# Design review: a nanobody against HsaB

The target is HsaB, the reductase subunit of a flavin-dependent monooxygenase from Actinomycetes.

Target sequence: MEPVVQVDEISEATFKSVLSRFCSGVTVITALSGDQPIGFSCQSFSSLSLDPPRVCFFPARTSTSWPRIREVGRFCVNILAHDQADVCRALARSGTDKFAGVDWELSGNGSPRLSGALASIDCELDREVDGGDHTIVIARVTALAEHSEQAPLLFYRSSFERLHGH

Starting nanobody: QVQLQESGGGSVQAGGSLKLSCAASGRTLDIDIMGWFRQAPGQDREFVATITRDGRTNYADSVKGRFTISRDNAKNTGYLQMNSLKPEDTAVYYCAANLSRRRRSPSRRVYWGQGTQVTVSS

The two are predicted to dock like this:
Amino acid sequence: MEPVVQVDEISEATFKSVLSRFCSGVTVITALSGDQPIGFSCQSFSSLSLDPPRVCFFPARTSTSWPRIREVGRFCVNILAHDQADVCRALARSGTDKFAGVDWELSGNGSPRLSGALASIDCELDREVDGGDHTIVIARVTALAEHSEQAPLLFYRSSFERLHGH
Amino acid sequence: QVQLQESGGGSVQAGGSLKLSCAASGRTLDIDIMGWFRQAPGQDREFVATITRDGRTNYADSVKGRFTISRDNAKNTGYLQMNSLKPEDTAVYYCAANLSRRRRSPSRRVYWGQGTQVTVSS
């Protein structure tokens, strides 16, 4: 039986280990700053509301990409396919041109939509709420579309995974 | 290759109207989304409007109710009707377009025009 870890003893490593048991899809949040695409990989994404249609995600306060996307105020959530682990890695890096070798096209709100993604969600920033060392971004959905029937890119126990049989 | 050619820019007094056109030409003319962006002096290029092949539109808040995007799919041409123009609308206006997914370049699928100047005097 694994010991219960109390709140005053929670290390970063323990927190991440426990939370990594919750399997997720993977997204990339993208915007167009001038004529240049910007974005970051985001595992902490969820639907929030059907009426009105809203989604949420949780950027770290140390993110260098999110403040730039906030300034634009219009962005796209790209749900990644199983063969897009390299795209996820490229958009997870800090600094420099992260879109080298990444194909994209305009979405309906003028944001980059990543080629090969399963689905895309066009968003406008609604508000940002304090969450501690992360913020809660709430976004209005302005359009969404499915693009392929491919299997998703999954993230589980700090590793990329795939659905069985894919 | 797809090439985009804007026209219809010029100078107008505040409160006036202009209509921009963006003609697409090239071998593969299955244009998915057409759109307009603008860049004012000393500022970043910003989104103005888009229109999908099936006619769905999206507008920046600053232009809603004043600008209307449309397209003629048979002519592969997009339009931006700009009414009630303000000095703040002064910018170079750029057309942009996607190709449909039948063919993709390794580097990009978005095409940009060269831009057309719109000047609104007070």
């Amino acid at each position: 039986m694994e010991p219960v870890v109390q709140v005053d003893e929670i290390s970063e490593a323990t927190f991440k280990s426990v939370l990594s048991r919750f399997c997720s899809g993977v997204t990339v949040i993208t915007a167009l700053s001038g004529d240049q695409p910007i974005g970051f990989s985001c595992q902490s994404f969820s639907s929030l509301s059907l009426d009105p249609p809203r989604v949420c995600f949780f950027p770290a306060r140390t993110s260098t990409s999110w403040p730039r996307i906030r300034e634009v105020g219009r962005f796209c959530v790209n749900i990644l396919a199983h063969d897009q682990a390299d795209v996820c890695r490229a958009l997870a890096r800090s600094g420099t041109d992260k879109f080298a070798g990444v194909d994209w096209e305009l979405s309906g709100n003028g944001s980059p939509r990543l080629s090969g993604a399963l689905a895309s969600i066009d968003c406008e920033l609604d508000r940002e709420v304090d969450g501690g060392d992360h913020t809660i971004v709430i976004a209005r959905v302005t359009a969404l579309a499915e693009h392929s029937e491919q299997a998703p890119l999954l993230f589980y126990r700090s590793s990329f995974e795939r659905l069985h049989g894919h | 290759q797809v090439q985009l050619q804007e026209s219809g820019g010029g100078s107008v007094q505040a409160g006036g109207s202009l209509k921009l056109s963006c003609a697409a030409s090239g071998r593969t003319l299955d244009i998915d989304i057409m759109g307009w962006f603008r860049q004012a002096p000393g500022q970043d290029r910003e989104f103005v409007a888009t229109i999908t092949r099936d006619g769905r539109t999206n507008y920046a808040d600053s232009v809603k109710g004043r600008f209307t995007i449309s397209r003629d799919n048979a002519k592969n041409t997009g339009y931006l009707q700009m009414n009630s123009l303000k000095p703040e609308d002064t910018a170079v206006y750029y057309c942009a377009a996607n190709l449909s997914r039948r063919r993709r370049s390794p580097s990009r699928r978005v095409y940009w025009g060269q831009g057309t100047q719109v000047t609104v005097s007070s």

None of these nanobodies has been made or assayed; all structures and binding effects are computed predictions.

## 1. I33L/T50Q/N98Y/R109S

In the starting binder, Ile33 (CDR1) rests on target Ser107, Thr50 (CDR2) and Asn98 (CDR3) hydrogen-bond to the backbones of target Gly108 and Leu106 respectively, and Arg109 (CDR3) only grazes the surface. With all four replaced, predicted affinity is far lower. No reliable pose emerges, and this mutant alone cannot show which substitution is responsible.

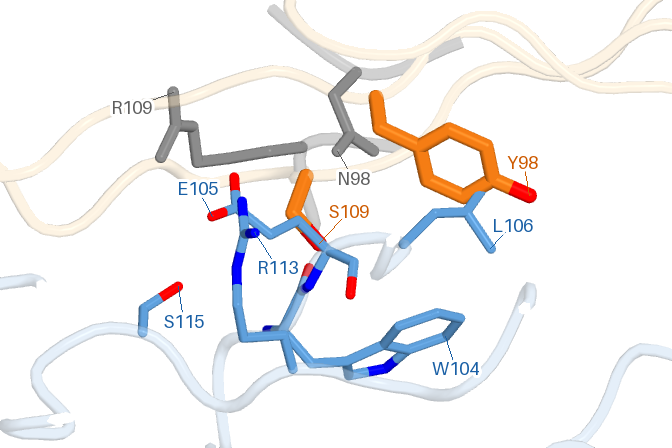
N98Y and R109S overlaid on the baseline pose near target Trp104, Glu105 and Leu106, with old side chains gray, new ones orange and target residues blue. Throughout, dashed lines are the polar contacts of just the one model drawn; the text counts only contacts that most of the models share.

## 2. L99K

Binder Leu99, in CDR3, makes marginal contact with target Glu105. Lysine leaves predicted affinity essentially unchanged, and the starting design remains the baseline. The new side chain forms no salt bridge with that glutamate, and contacts gained elsewhere, including a hydrogen bond from binder Arg101 to target Ser115, bring no net benefit.

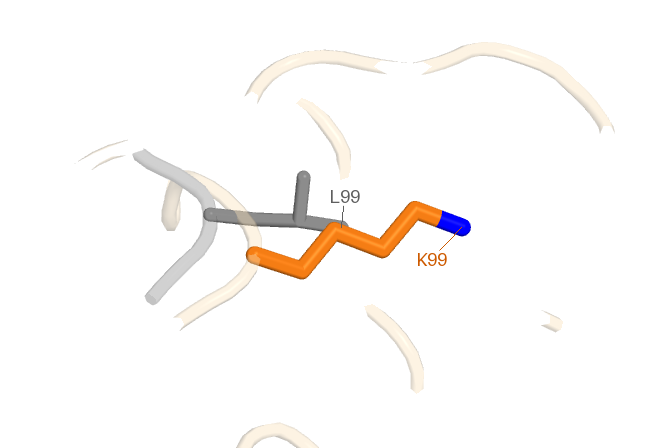
L99K, with no target residue near enough to draw.

## 3. N58Y

Binder Asn58, in CDR2, hydrogen-bonds to target Arg74 and lies against target Asn109. The modelled interaction gets much stronger with tyrosine, and this mutant becomes the baseline. Tyr58 contacts target Arg74, Asn109, Glu124 and Thr142, and hydrogen-bonds to Glu124. The ring probably covers surface that asparagine cannot reach while delivering a hydroxyl to the carboxylate.

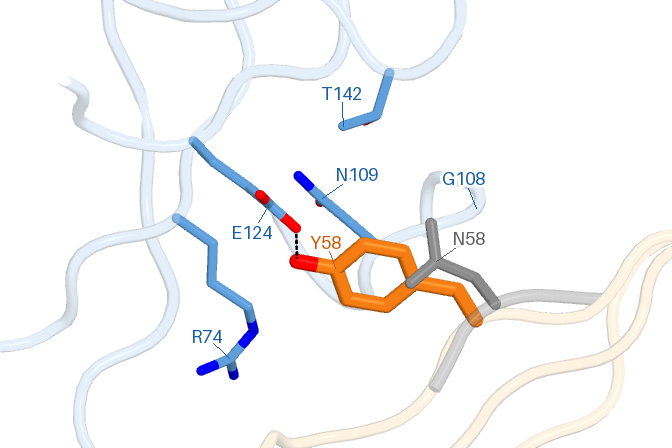
N58Y with target Arg74, Asn109, Glu124 and Thr142.

## 4. Y58P

Proline replaces binder Tyr58, which spans target Arg74, Asn109, Glu124 and Thr142. Predicted affinity is much lower. Pro58 only brushes target Gly108, and added contact between binder Thr50 and that glycine does not compensate. Losing the ring and its hydrogen bond is the likely cause, perhaps compounded by proline's constraint on the backbone.

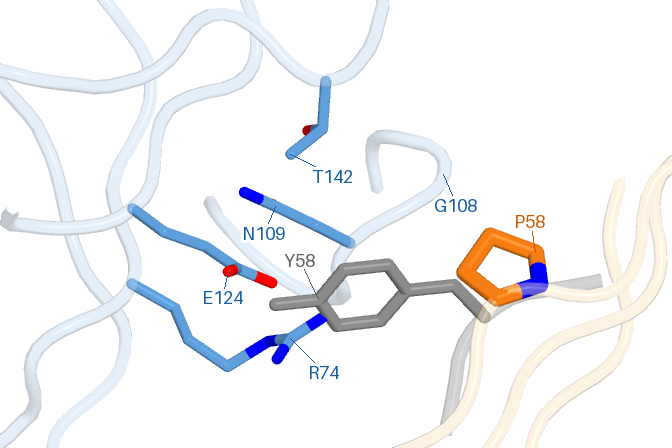
Y58P with target Arg74, Gly108, Asn109, Glu124 and Thr142.

## 5. N98Y

Binder Asn98 sits against target Glu105 and Leu106, hydrogen-bonding to the latter's backbone. Tyrosine alone makes the modelled interaction far weaker. The mutant has no dependable pose, which suggests that a large ring does not fit so near the target strand. This substitution could be enough to explain mutant 1.

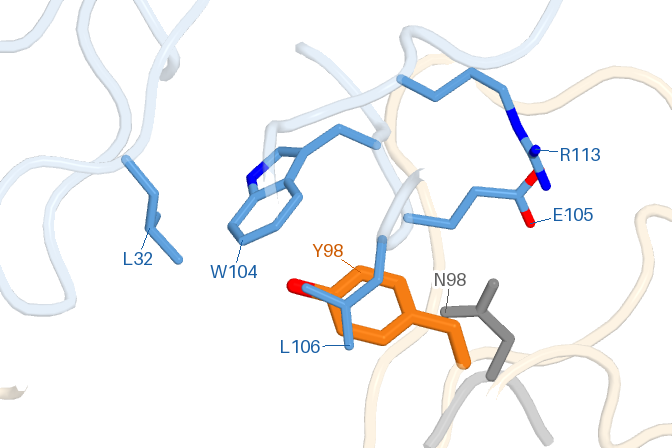
N98Y overlaid on the baseline pose near target Trp104, Glu105 and Leu106.

## 6. I33L

In the baseline, binder Ile33 touches target Leu106 and Ser107. Predicted affinity is higher with leucine, which is carried forward. Leu33 contacts target Leu106 and Gly108, and binder Thr50 and Tyr58 also settle against that glycine. Moving the side-chain branch away from the backbone may let the target loop seat more closely.

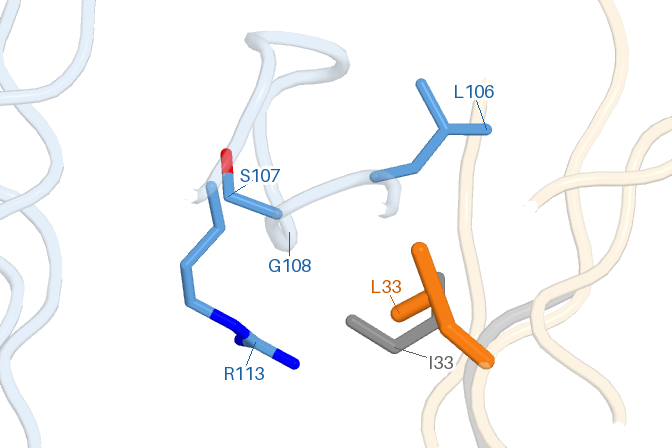
I33L with target Leu106, Ser107 and Gly108.

## 7. Y58W

Binder Tyr58 now contacts target Arg74, Gly108, Asn109 and Thr142 and hydrogen-bonds to target Glu124. With tryptophan, the modelled interaction gets weaker. Trp58 touches only target Gly108 and Ala143, and the hydrogen bond is gone. The site appears to suit tyrosine's particular shape and hydroxyl more than aromatic bulk in general.

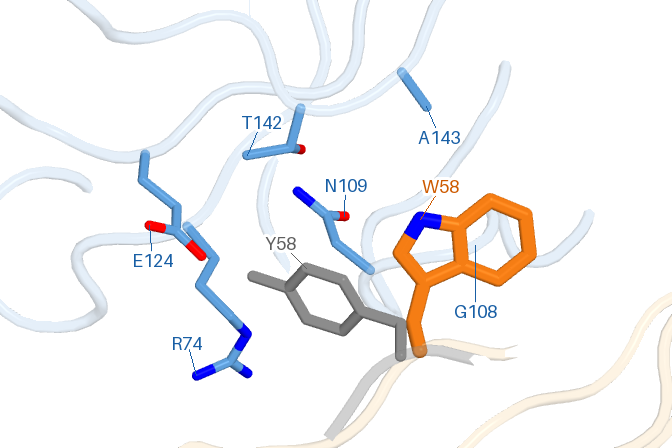
Y58W with target Arg74, Gly108, Glu124 and Ala143.

## 8. R109Y

Binder Arg109 forms a salt bridge with target Asp103 in this baseline. Substituting tyrosine gives far lower predicted affinity. Tyr109 finds no lasting contact, although binder Arg108 and Val110 pick up target Glu105. The likely cost is giving up a charge pair without an equivalent replacement.

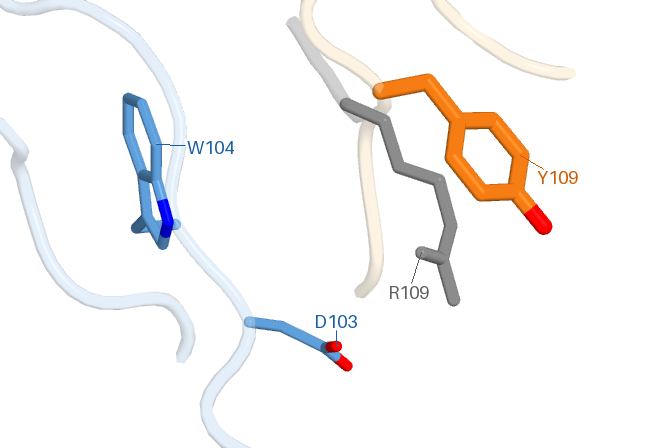
R109Y with target Asp103 and Trp104.

## 9. Y58F/A96P/R109L/V110I

Binder Tyr58 bonds to target Glu124, and binder Arg109 to target Asp103. In the binder's CDR3, Ala96 skims target Leu106, while Val110 rests on target Trp104 and Leu106. The modelled interaction becomes much weaker. Pro96 and Ile110 add contact with the target strand, but Phe58 loses the hydrogen bond, Leu109 loses the salt bridge, and binder Leu33 leaves target Leu106. Extra nonpolar contact seems a poor trade for these interactions, though no substitution is isolated.

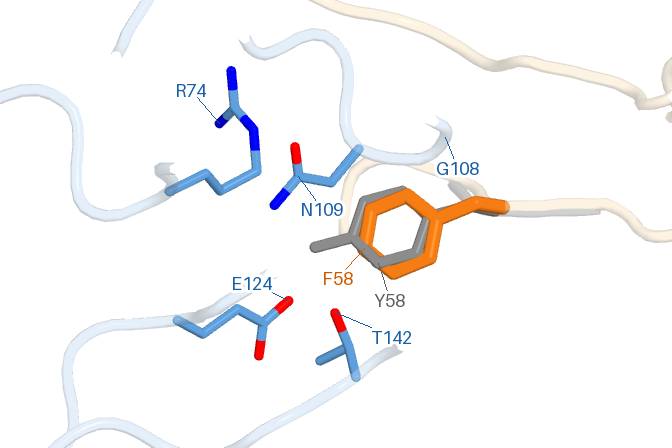
Y58F with target Arg74, Asn109, Glu124 and Thr142.

## 10. D32S/Y58E/N98S/R109Q

Binder Asp32, in CDR1, lies near the similarly charged target Glu105. Binder Tyr58, Asn98 and Arg109 bond to target Glu124, Leu106 and Asp103 respectively. Predicted affinity comes out far lower. Ser32 hardly reaches the target, Ser98 keeps only the backbone hydrogen bond, and Gln109 trades the salt bridge for hydrogen bonds. Glu58 bonds to the backbone of target Asn109 but sits near target Asp122, while binder Asp61 approaches target Glu124. Repulsion between acids and the missing ring may both contribute.

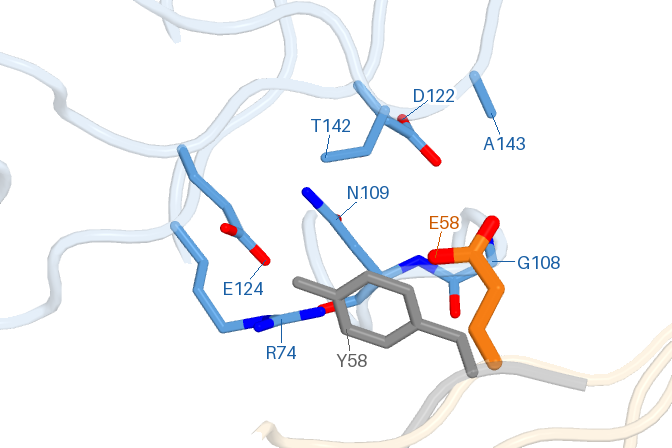
Y58E with target Asn109, Asp122 and Glu124.

## 11. D30G

Binder Asp30, in CDR1, has no consistent target contact. The modelled interaction is about as strong with glycine, so the baseline stands. Gly30 is equally uninvolved, which probably explains the indifference. Binder Arg108 gains contact with target Glu105 but also nears the positive target Arg113.

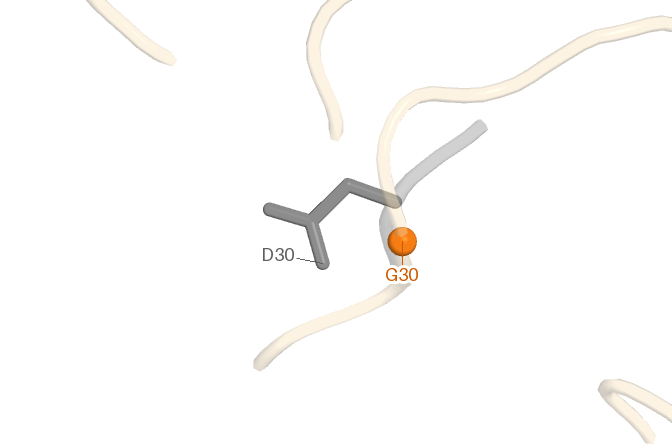
D30G, with no target residue near enough to draw.

## 12. D32E/L99I/S100R/S107P

Binder Asp32 sits near target Glu105, while Leu99, Ser100 and Ser107 of the binder's CDR3 make no persistent contact. Together the substitutions give higher predicted affinity, and all four enter the baseline. Glu32 forms a salt bridge with target Arg113, as Asp32 does in the starting design, and Arg100 forms one with target Glu105 despite lying near Arg113. Ile99 grazes the target and Pro107 stays clear. The new charge pairs plausibly outweigh the loss of the bridge from binder Arg109 to target Asp103, but no single substitution can be credited.

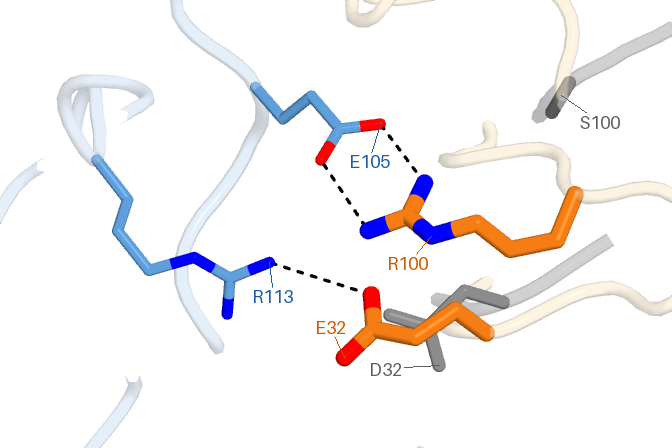
D32E and S100R with target Glu105 and Arg113.

## 13. T50D

Binder Thr50 lies against target Gly108 and hydrogen-bonds to its backbone. Aspartate sharply weakens the modelled interaction. No trustworthy pose remains to inspect, but a carboxylate is probably costly to bury against this loop and cannot donate a hydrogen bond as threonine can.

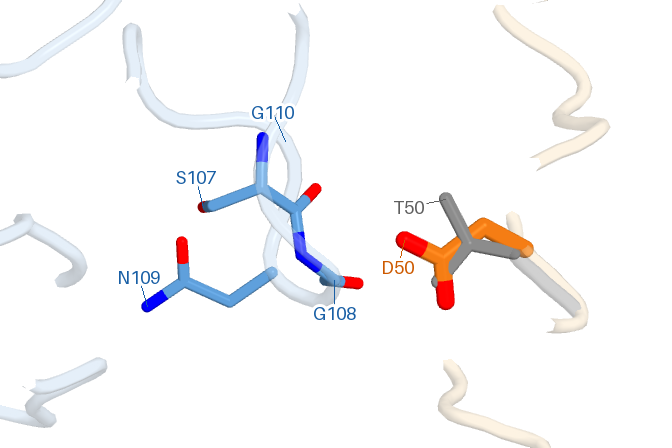
T50D overlaid on the baseline pose near target Ser107, Gly108, Asn109 and Gly110.

## 14. N98R

Binder Asn98 touches target Glu105 and bonds to the backbone of target Leu106. Predicted affinity is lower with arginine. Arg98 keeps both contacts but brings positive charge near target Arg113, and the salt bridges of binder Glu32 and Arg100 disappear. A long cation here likely disturbs the neighbouring charge pairs.

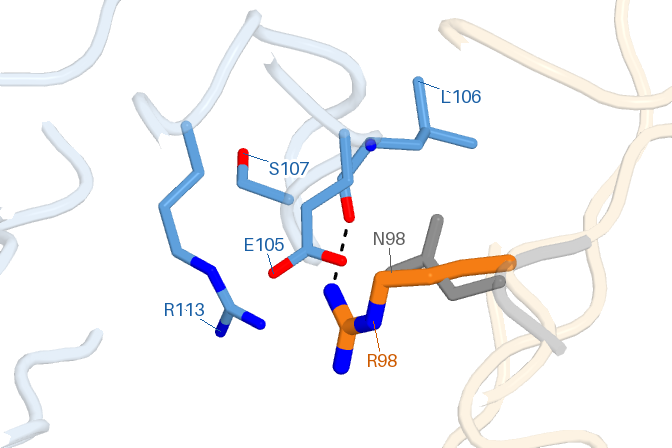
N98R with target Glu105, Leu106 and Arg113.

## 15. E32Q/L33M/I99V/R108L

Binder Glu32 pairs with target Arg113, and binder Leu33 rests on target Leu106. Binder Arg108 forms a salt bridge with target Glu105, which binder Ile99 just reaches. This mutant's modelled interaction is weaker. Gln32 and Val99 hold no regular contact, Met33 shifts to target Ser107 and Gly108, and Leu108 touches target Glu105 without a charge to offer. Binder Arg100 also loses its bridge, so lost charge pairing is a plausible collective cause.

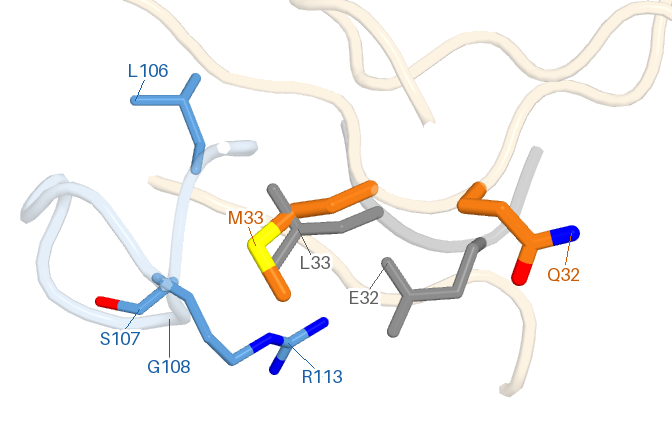
L33M and E32Q with target Leu106, Ser107, Gly108 and Arg113.

## 16. L33Q

Glutamine replaces binder Leu33, whose partner is target Leu106. The result is lower predicted affinity. Gln33 makes only glancing contacts, and binder Arg100 no longer pairs with target Glu105. The hydrophobic contact between the leucines may help position the nearby charged residues.

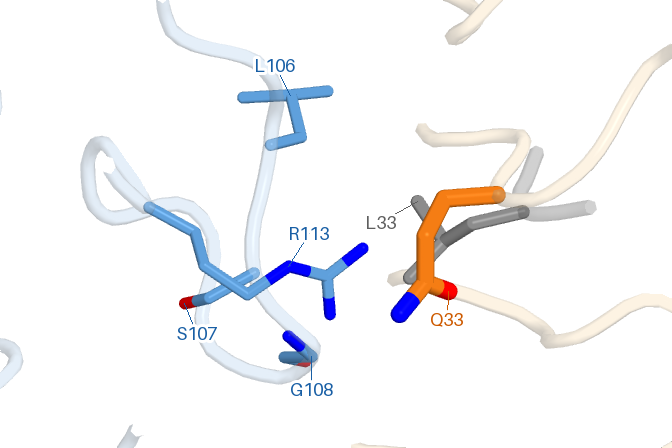
L33Q with target Leu106, Ser107, Gly108 and Arg113.

## 17. L33P/Y58F/A96F/N98W

Binder Leu33, Asn98 and, marginally, Ala96 all meet target Leu106, while binder Tyr58 bonds to target Glu124. Predicted affinity is far lower for this combination, and no credible pose is found. Crowding by Trp98 would be consistent with N98Y, but the other substitutions may contribute too.

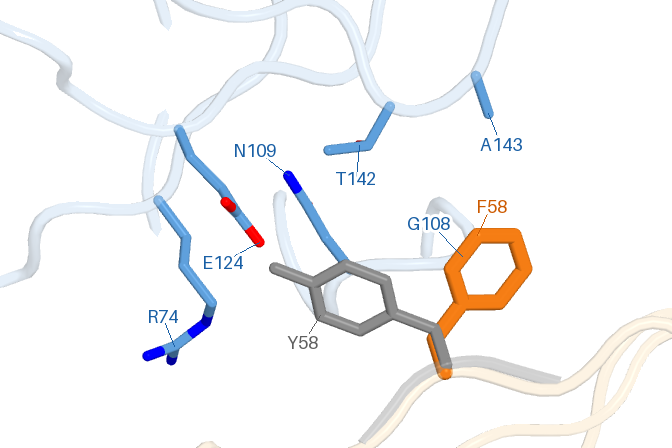
Y58F overlaid on the baseline pose near target Arg74, Asn109, Glu124 and Thr142.

## The best design and what HsaB favors

Mutant 12 is the best design. It carries D32E/I33L/N58Y/L99I/S100R/S107P relative to the start, with far higher predicted affinity and a confidently modelled interface.

Final nanobody: QVQLQESGGGSVQAGGSLKLSCAASGRTLDIELMGWFRQAPGQDREFVATITRDGRTYYADSVKGRFTISRDNAKNTGYLQMNSLKPEDTAVYYCAANIRRRRRSPPRRVYWGQGTQVTVSS

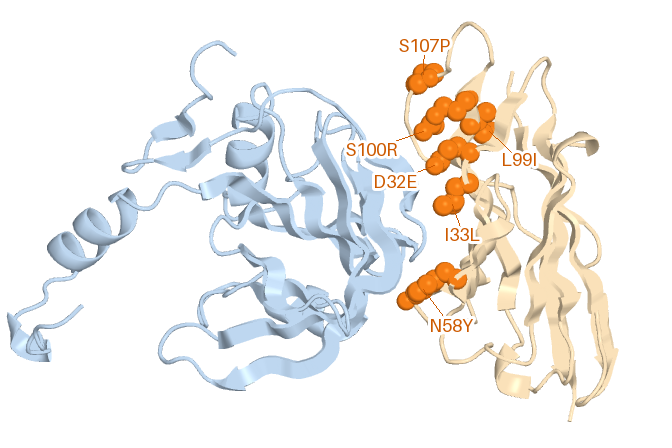
The final complex, with the target pale blue, the binder pale orange and side chains that differ from the start as orange spheres.

The predictions favor a binder that fits closely along the target strand and loop from Trp104 to Gly110. On the binder, that means leucine at 33 against target Leu106, and small, neutral polar side chains, Thr50 and Asn98, bonding to the target backbone. Tyrosine at binder position 58 gives the largest single gain, covering target Arg74, Asn109 and Thr142 and bonding to Glu124. Binder Phe37, Phe47 and Val110 supply further nonpolar contact, though none is varied alone.

The models also favor complementary charges: binder Glu32 facing target Arg113, and binder Arg100 and Arg108 facing target Glu105, although this evidence comes largely from combined substitutions. The substitutions tried alone at binder positions 30 and 99 matter little.

In the binder, the predictions argue against bulky or positive residues at 98, aspartate at 50, glutamine at 33, replacing Tyr58, and removing a salt-bridging CDR3 arginine without providing another charge pair.